Designing a minibinder against a RelE/StbE family toxin

The target is a bacterial type II toxin-antitoxin system mRNA interferase toxin of the RelE/StbE family.

Target sequence: MIIHVHRRFKKRYVKLSPFLREKIDRVIMLFEQTPFAPSLCNHALVGALKDKRAISVTSDIRIIYEMEGEHAVVLFLDVGRHGQVYK

Starting binder sequence: SLTRKERHKQIFEFAKEVVDHYGDHVRSGEVSEEEALRVLRKSAAEVARTMSPEDQRYLAKILKILVDDFLAQLALANQ

Predicted complex (target, then binder):
């Protein structure tokens, strides 16, 4: 798996608390090993975010990403509150 | 190692997340019920491959309950 990080993801990540950044790092580590682990709540998005995917960090925080070749290449697009990133 | 209770909690949270997400887009008219169900089944199948047969049966049960409830509520709202 090759991981790229979009500028928007970086910008929002650095503004999050140290606690949330640590949780995000742990979620990304799990994602690298088992992208469909049930705790990640990984699912395809629809509508405006068609062809993108989401995973859960907390009950409210999500990572939005896209992939090629069945997770051969992954681009982390965005991170933030559920209502913020799904719009 | 997760207990059965912990695994089933994670499965319920996954099912609720995907039904809520696709349901919101059906209510808004952004996607059809048929398209939403197709994408839901695909997402569920991807995660189900990581599960035991027992956990897969639990996922199927919870998804049926949540989807049936969503469709019933949508039908009432449209009457």
């Amino acid at each position: 798996m090759i991981i790229h990080v979009h500028r928007r993801f970086k910008k929002r990540y650095v503004k999050l608390s140290p606690f949330l950044r640590e949780k995000i790092d742990r979620v990304i580590m799990l994602f690298e090993q088992t992208p469909f682990a049930p705790s990640l709540c990984n699912h395809a998005l629809v509508g405006a975010l068609k062809d993108k995917r989401a995973i859960s960090v907390t009950s409210d925080i999500r990572i939005i990403y896209e992939m090629e070749g069945e997770h051969a290449v992954v681009l982390f697009l965005d991170v933030g509150r559920h209502g913020q990133v799904y719009k | 190692s997760l207990t059965r209770k912990e695994r089933h909690k994670q499965i319920f949270e996954f099912a609720k997340e995907v039904v809520d997400h696709y349901g919101d887009h059906v209510r808004s008219g952004e996607v059809s019920e048929e398209e939403a169900l197709r994408v839901l089944r695909k997402s569920a199948a991807e995660v189900a491959r990581t599960m035991s047969p027992e956990d897969q049966r639990y996922l199927a049960k919870i998804l049926k309950i949540l989807v049936d409830d969503f469709l019933a509520q949508l039908a009432l709202a449209n009457q």

All structures and binding effects described here are predicted by computation rather than measured in a laboratory.

Q: Step 1 gives the binder arginine in place of Glu17, phenylalanine in place of Tyr22 and isoleucine in place of His25. On the target, Glu17 pairs with Arg62, hydrogen-bonds to Tyr86 and touches Cys41 and His43; Tyr22 bonds to the Ala44 backbone and, like His25, touches Val46. What happens?

A: Predicted binding is much weaker, and the start remains the baseline. No reliable pose emerges, so the new contacts are unknown. Placing a positive charge near target Arg62 and removing the tyrosine hydroxyl are both plausible costs.

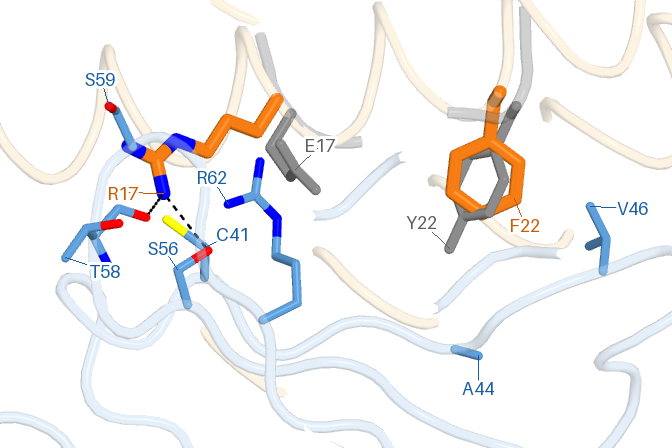
Arginine at binder position 17 and phenylalanine at 22 near target Cys41, Ala44, Val46 and Arg62, with old side chains gray, new ones orange and target residues blue. The close-ups each come from a single predicted structure, whose polar contacts are dashed; the text follows the consensus of the predictions, so the two can differ.

Q: Step 2 tries asparagine in place of Gln10, methionine in place of Glu17 and lysine in place of Glu30. Gln10 touches target Ser39, Glu17 pairs with target Arg62, and Glu30 meets target Gly47 and bonds to the Ala48 backbone. How does it fare?

A: It comes out behind in the prediction. Asn10 adds target Pro38, but Met17 keeps only its packing and Lys30 makes no lasting contact. The lost polar interactions may outweigh the gain.

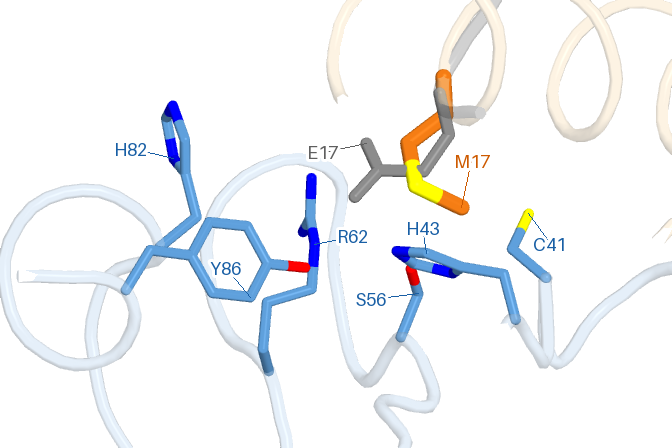
Methionine at binder position 17 near target Cys41, His43, Arg62 and Tyr86.

Q: Step 3 puts aspartate in place of His21, which lies against target His43 and Leu45, and threonine in place of Val47, which lies against target Pro38. What is the effect?

A: Predicted binding is much stronger, and this becomes the baseline. Asp21 hydrogen-bonds to target His43 and touches Tyr86, while Thr47 keeps Pro38. Binder Tyr22 also reaches His43, though Glu17 loses its bond to Tyr86. A short carboxylate may suit the histidine well, but neither edit is tested alone.

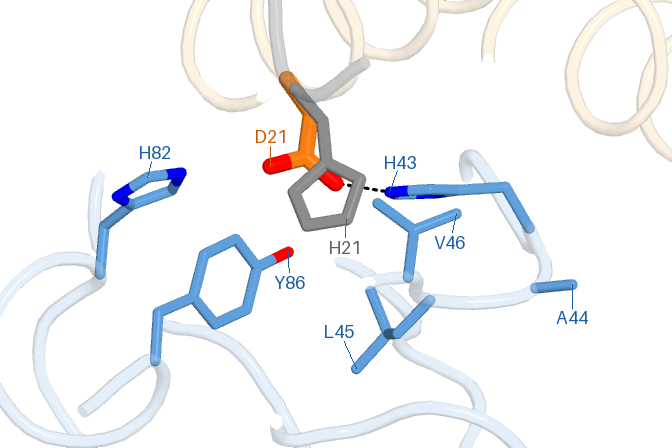
Aspartate at binder position 21 near target His43, Leu45 and Tyr86.

Q: Step 4 uses histidine in place of Gln10, which touches target Ser39, and leucine in place of Glu33, which has no regular target contact. What follows?

A: The pair is computed to be favorable and is carried forward. His10 touches target Pro38 as well as Ser39, perhaps because its ring offers a broader surface. Leu33 stays off the target, so contacts cannot explain any part it plays.

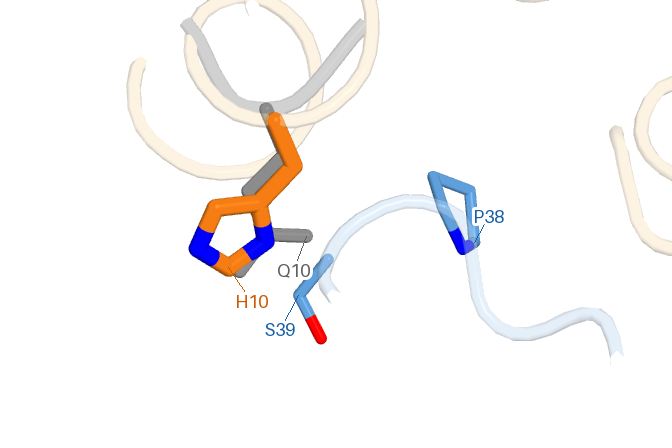
Histidine at binder position 10 near target Pro38 and Ser39.

Q: Step 5 has aspartate in place of Glu30, which meets target Gly47 and Ala48, and arginine in place of Glu46, which rests on target Phe36 and pairs with Arg53. What is expected?

A: The edits are predicted to be strongly deleterious. Asp30 loses its hold on the target loop. Arg46 keeps Phe36 and finds target Glu70, but sits close to Arg53, where repulsion probably offsets the new salt bridge.

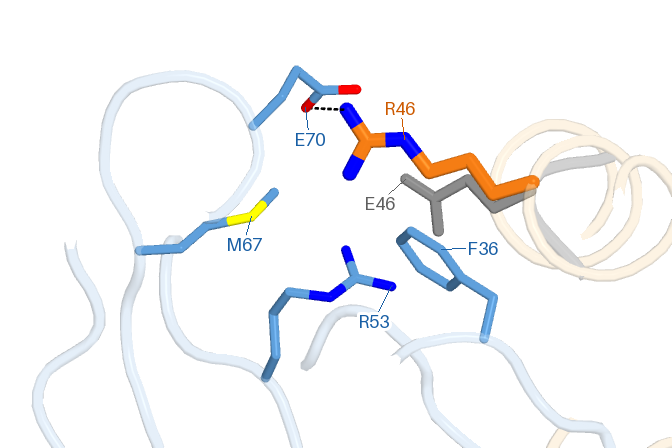
Arginine at binder position 46 near target Phe36, Arg53 and Glu70.

Q: Step 6 tests aspartate in place of Glu17, which contacts target Cys41, His43 and Arg62, and leucine in place of Val18, which touches target His43. Where does it land?

A: It lands far behind in the prediction. Asp17 retains only Cys41, Leu18 still meets His43, and binder His10 loses target Pro38. The shorter acid may carry its charge into the interface without finding a partner.

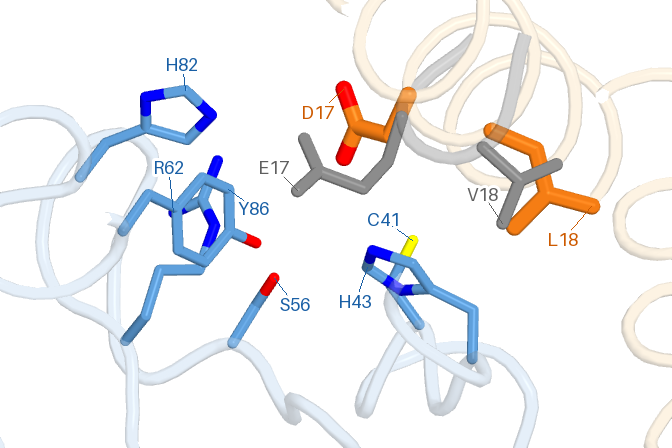
Aspartate at binder position 17 and leucine at 18 near target Cys41, His43 and Arg62.

Q: Step 7 places tryptophan in place of Val31, which touches target Val46, and valine in place of Thr47, which touches target Pro38. How does binding respond?

A: Predicted binding is far weaker. Both new residues keep those partners, but binder Glu30 leaves target Gly47 and Ala48, and binder Thr50 leaves target Phe36. The bulky tryptophan may displace its loop, and the threonine hydroxyl may matter too.

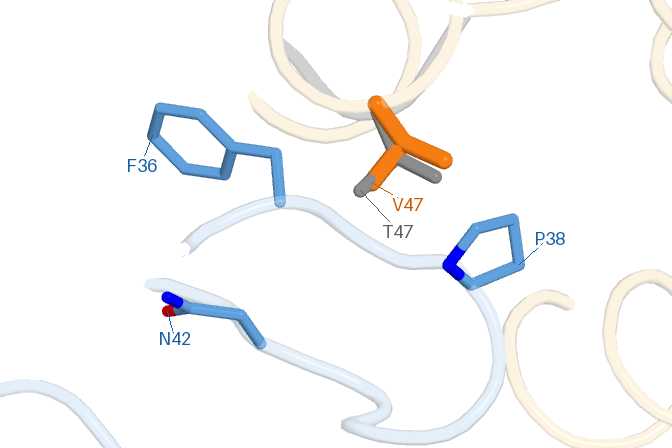
Valine at binder position 47 near target Phe36, Pro38 and Asn42.

Q: Step 8 combines valine in place of Phe14, asparagine in place of Asp21 and aspartate in place of Glu46. The old residues contact target Cys41, His43 and Tyr86, and Phe36 and Arg53, respectively. What results?

A: The combination is computed to be highly unfavorable. The binder has no dependable pose, leaving no contacts to read. Losing a ring, a charge and some reach together may disturb too much of the interface.

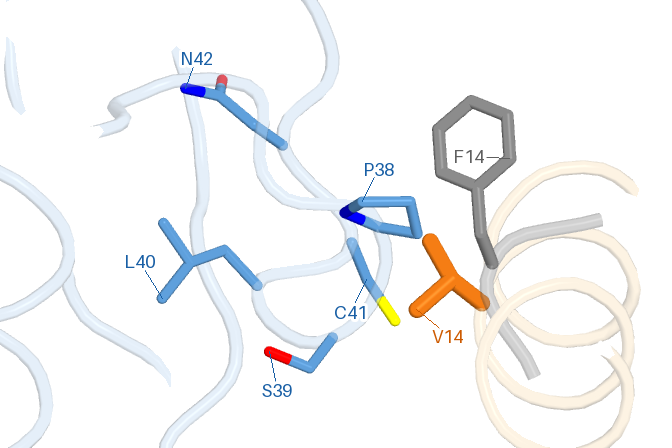
Valine at binder position 14, overlaid on the baseline's pose, near target Pro38, Cys41 and Asn42.

Q: Step 9 brings valine in place of Glu17, threonine in place of Ser43 and asparagine in place of Ser52. Glu17 contacts target Cys41, His43 and Arg62, Ser43 touches target His43 and bonds to the Ala44 backbone, and Ser52 has no stable contact. What happens?

A: This design comes out ahead in the prediction and becomes the baseline. Val17 keeps only Cys41, Thr43 keeps only His43, and Asn52 stays clear. The contacts do not explain the gain, but the salt bridge from position 17 appears dispensable here.

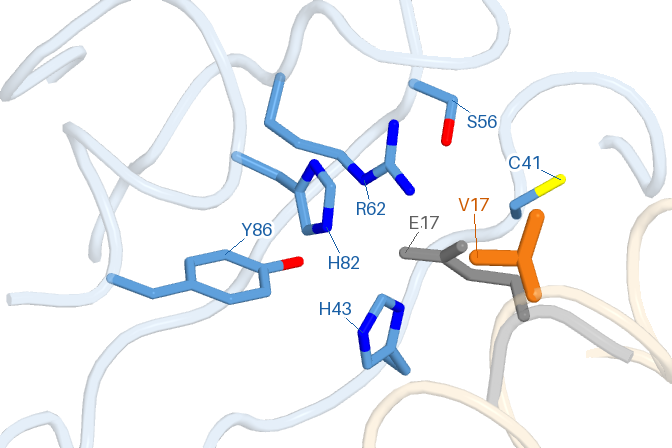
Valine at binder position 17 near target Cys41, His43 and Arg62.

Q: Step 10 tries threonine in place of Asp21, now hydrogen-bonded to both target His43 and Tyr86, and methionine in place of Glu46, the partner of target Phe36 and Arg53. How does it fare?

A: Predicted binding is much weaker. Thr21 only grazes its neighbors, and Met46 keeps Phe36 without the salt bridge. Packing alone seems a poor substitute for these polar anchors.

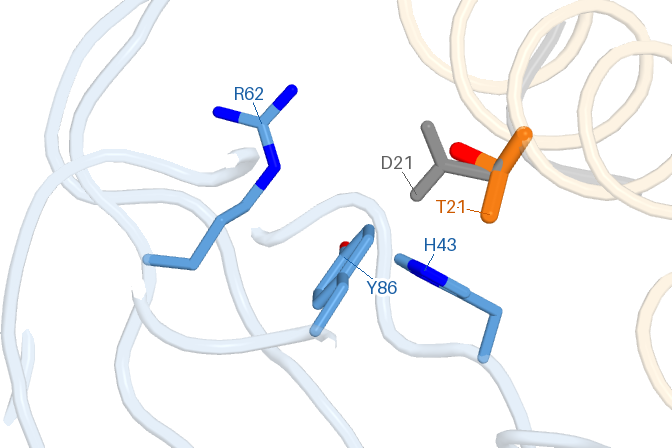
Threonine at binder position 21 near target His43, Arg62 and Tyr86.

Q: Step 11 has histidine in place of Phe14, which covers target Cys41, and phenylalanine in place of Tyr22, which touches target His43 and Val46 and bonds to the Ala44 backbone. What is the effect?

A: The pair is predicted to be highly deleterious. His14 keeps Cys41 and bonds to the target Asn42 backbone, but Phe22 retains only Val46, and binder Thr47 and Met51 leave target Pro38. The new bond apparently cannot repay the lost hydroxyl and packing.

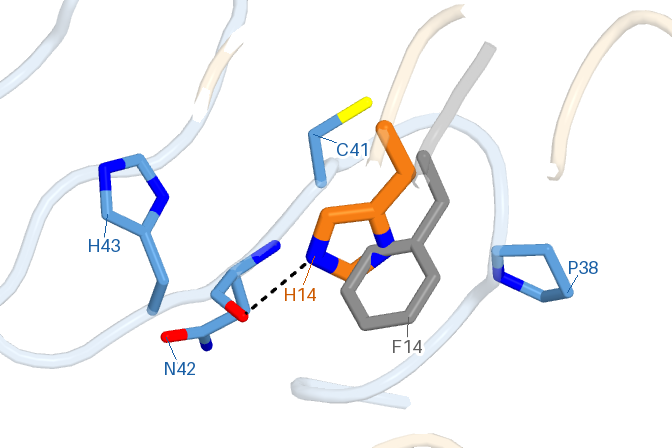
Histidine at binder position 14 near target Pro38, Cys41 and Asn42.

Q: Step 12 uses leucine in place of Phe14 and arginine in place of Val17, both against target Cys41, plus alanine in place of Val31, against target Val46. What follows?

A: The set is computed to be very unfavorable. Several contacts appear, including Leu14 with target Pro38, Arg17 with target Ser56, and binder Glu35 with target Val46 and Gly47. However, binder Thr47 and Met51 lose Pro38, and Arg17 approaches target Arg62. Repulsion and shifted packing are likely costs.

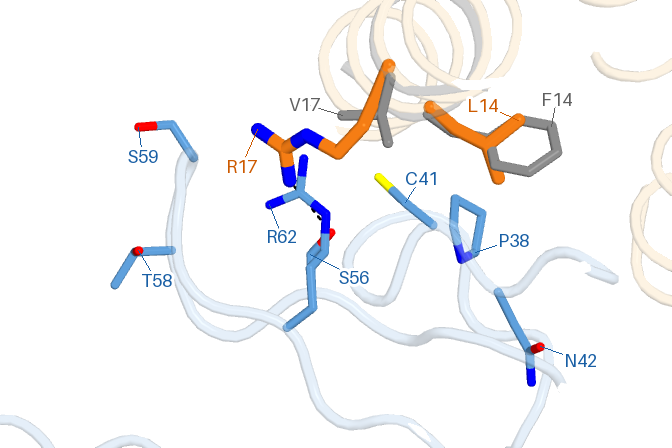
Arginine at binder position 17 and leucine at 14 near target Pro38, Cys41, Ser56 and Arg62.

Q: Step 13 puts glutamate in place of Tyr22, isoleucine in place of Val39 and glutamine in place of Glu46. Tyr22 contacts target His43, Ala44 and Val46, Val39 also touches Val46, and Glu46 meets target Phe36 and Arg53. What is expected?

A: It falls far behind in the prediction. Glu22 and Ile39 hardly reach the target, leaving its Val46 less covered. Gln46 keeps Phe36 and hydrogen-bonds to Arg53, probably a weaker link than the charged pair.

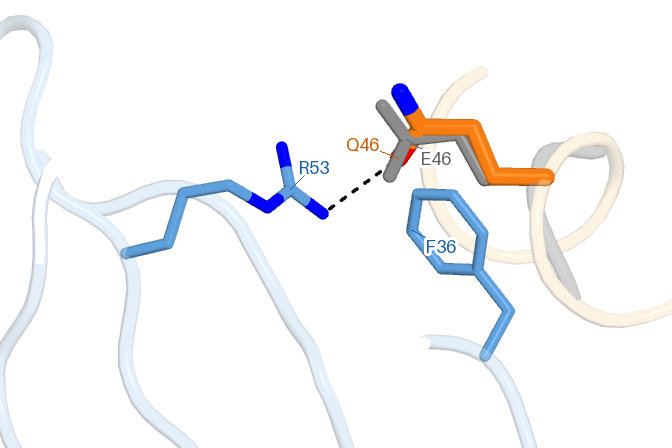
Glutamine at binder position 46 near target Phe36 and Arg53.

Q: Step 14 tests glutamate in place of Asp21, bonded to target His43 and Tyr86, and aspartate in place of Glu46, in contact with target Phe36 and Arg53. Where does it land?

A: Predicted binding is weaker. Glu21 keeps both hydrogen bonds and adds a salt bridge to target Arg62, while Asp46 keeps both partners. The contacts offer no clear explanation, though side-chain length may matter to the fit.

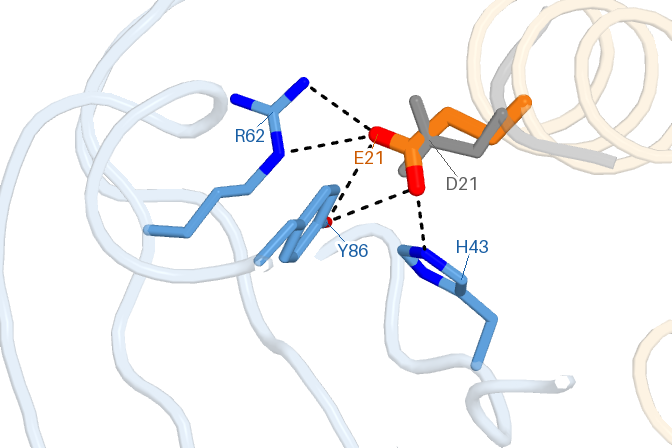
Glutamate at binder position 21 near target His43, Arg62 and Tyr86.

Q: Step 15 combines glutamine in place of Glu13, serine in place of His25 and valine in place of Thr50. Glu13 brushes target Cys41, His25 touches target Val46, and Thr50 touches target Phe36. What results?

A: The edits are predicted to be beneficial and join the baseline. Gln13 still brushes Cys41, Ser25 scarcely meets Val46, and Val50 rests on Phe36. Trading a hydroxyl for a methyl may suit that aromatic ring, although the credit cannot be divided.

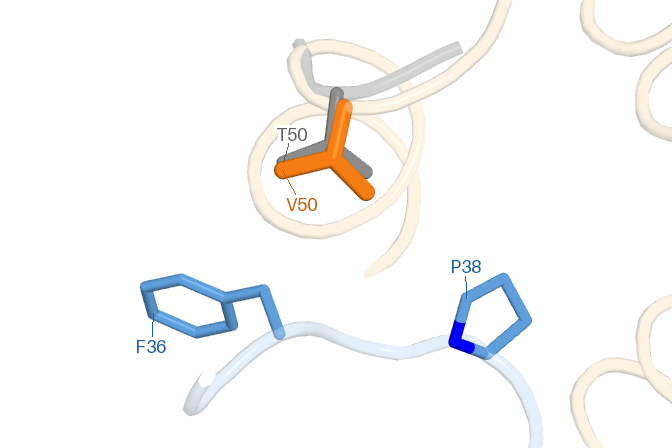
Valine at binder position 50 near target Phe36 and Pro38.

Q: Step 16 has tyrosine in place of Glu46, which meets target Phe36 and Arg53, and valine in place of Thr47, which touches target Pro38. How does binding respond?

A: Predicted binding is much weaker. Both new residues touch Phe36 and Val47 keeps Pro38, but the salt bridge disappears. Extra nonpolar surface seems unable to replace it.

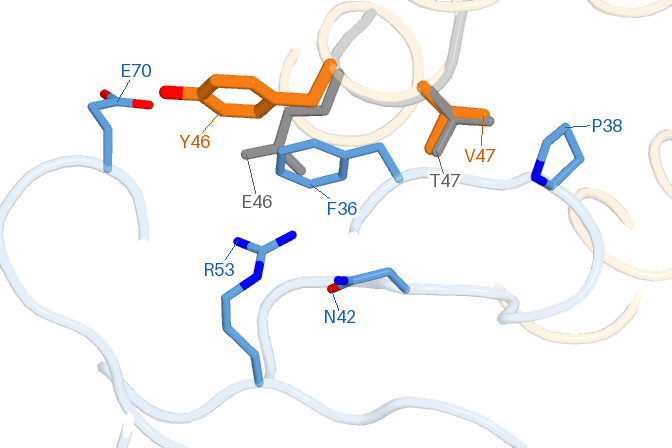
Valine at binder position 47 and tyrosine at 46 near target Phe36, Pro38 and Arg53.

Q: Step 17 tries threonine in place of Ile11, alanine in place of Val17 and phenylalanine in place of Val18. The old residues lie against target Pro38, Cys41 and His43, respectively. What happens?

A: The set is computed to be strongly unfavorable. Phe18 spans Cys41 and His43, but Thr11 and Ala17 lose their contacts. One large ring probably cannot stand in for packing spread along the helix.

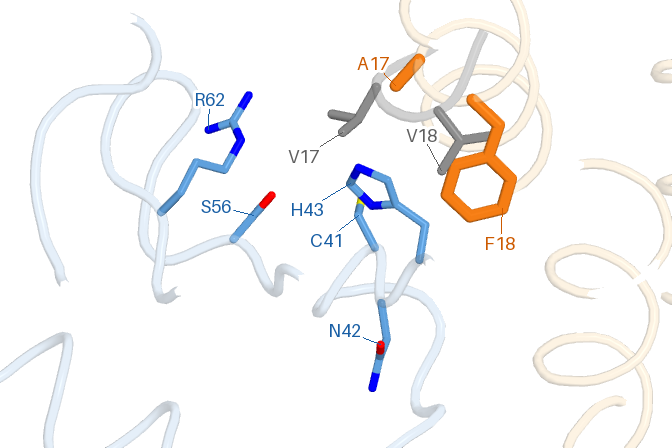
Phenylalanine at binder position 18 and alanine at 17 near target Cys41 and His43.

Q: Step 18 uses valine in place of Ile11, which touches target Pro38, and glutamine in place of Glu30, which meets target Gly47 and bonds to the Ala48 backbone. How does it fare?

A: The pair is predicted to be about neutral, and the baseline stands. Both new residues keep only faint contact, suggesting that these positions tolerate some conservative edits.

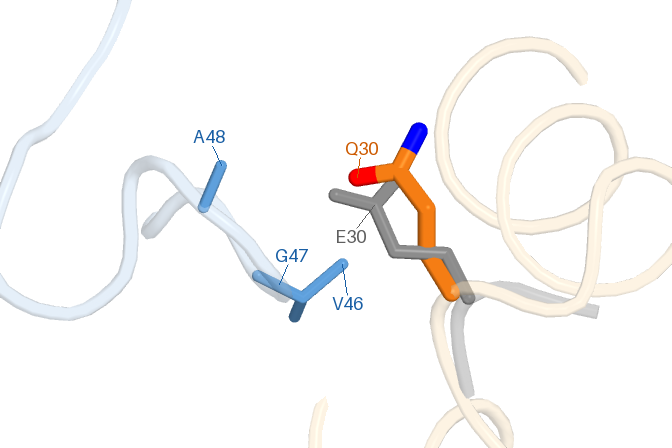
Glutamine at binder position 30 near target Val46, Gly47 and Ala48.

Q: Step 19 puts alanine in place of Glu46, which meets target Phe36 and Arg53, and histidine in place of Thr47, which touches target Pro38. What is the effect?

A: It comes out far behind in the prediction. His47 bonds to the backbone of target Phe36 and Asn42, but Ala46 cannot pair with Arg53. Binder Asp21, Val50 and Met51 also lose packing, perhaps because the larger histidine shifts the fit.

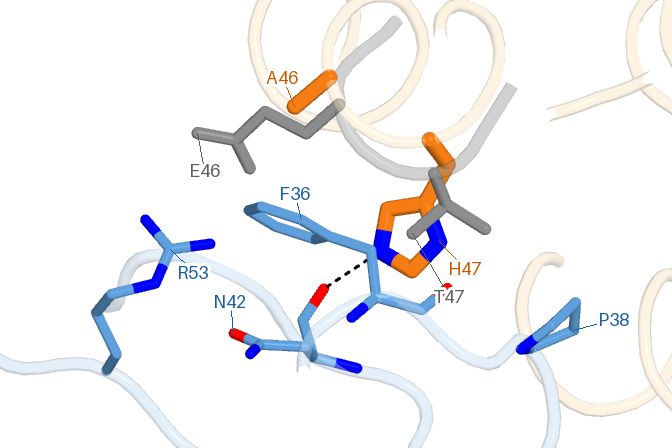
Histidine at binder position 47 and alanine at 46 near target Phe36, Pro38, Asn42 and Arg53.

The best design carries the edits of steps 3, 4, 9 and 15. Its modelled interface is confident, and its predicted binding is much stronger than that of the start.

Final binder sequence: SLTRKERHKHIFQFAKVVVDDYGDSVRSGEVSLEEALRVLRKTAAETARVMNPEDQRYLAKILKILVDDFLAQLALANQ

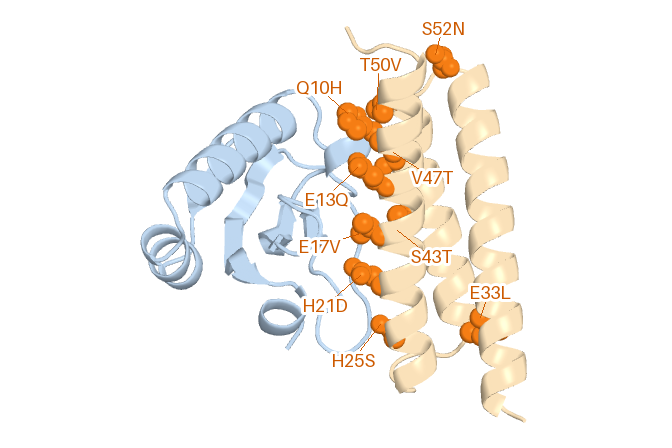
The whole final complex, with the target pale blue, the binder pale orange and side chains that differ from the start as orange spheres.

The predictions favor a binder with well-placed polar anchors: Asp21 for target His43 and Tyr86, Tyr22 for the target Ala44 backbone, and Glu46 for target Arg53. Every design that replaces one of these is computed to fall behind, though always with other edits present.

Around the anchors, the predictions favor close packing. Binder Phe14 and Val17 cover target Cys41, Val18 and Thr43 meet target His43, and Val31 and Val39 meet target Val46. Binder His10, Ile11, Thr47 and Met51 surround target Pro38, and Val50 rests on target Phe36. Position 30 appears to accept glutamate or glutamine.

The predictions disfavor positive charges facing target Arg53 or Arg62, large rings at binder positions 18, 31 and 47, and new contacts gained at the expense of packing on target Pro38.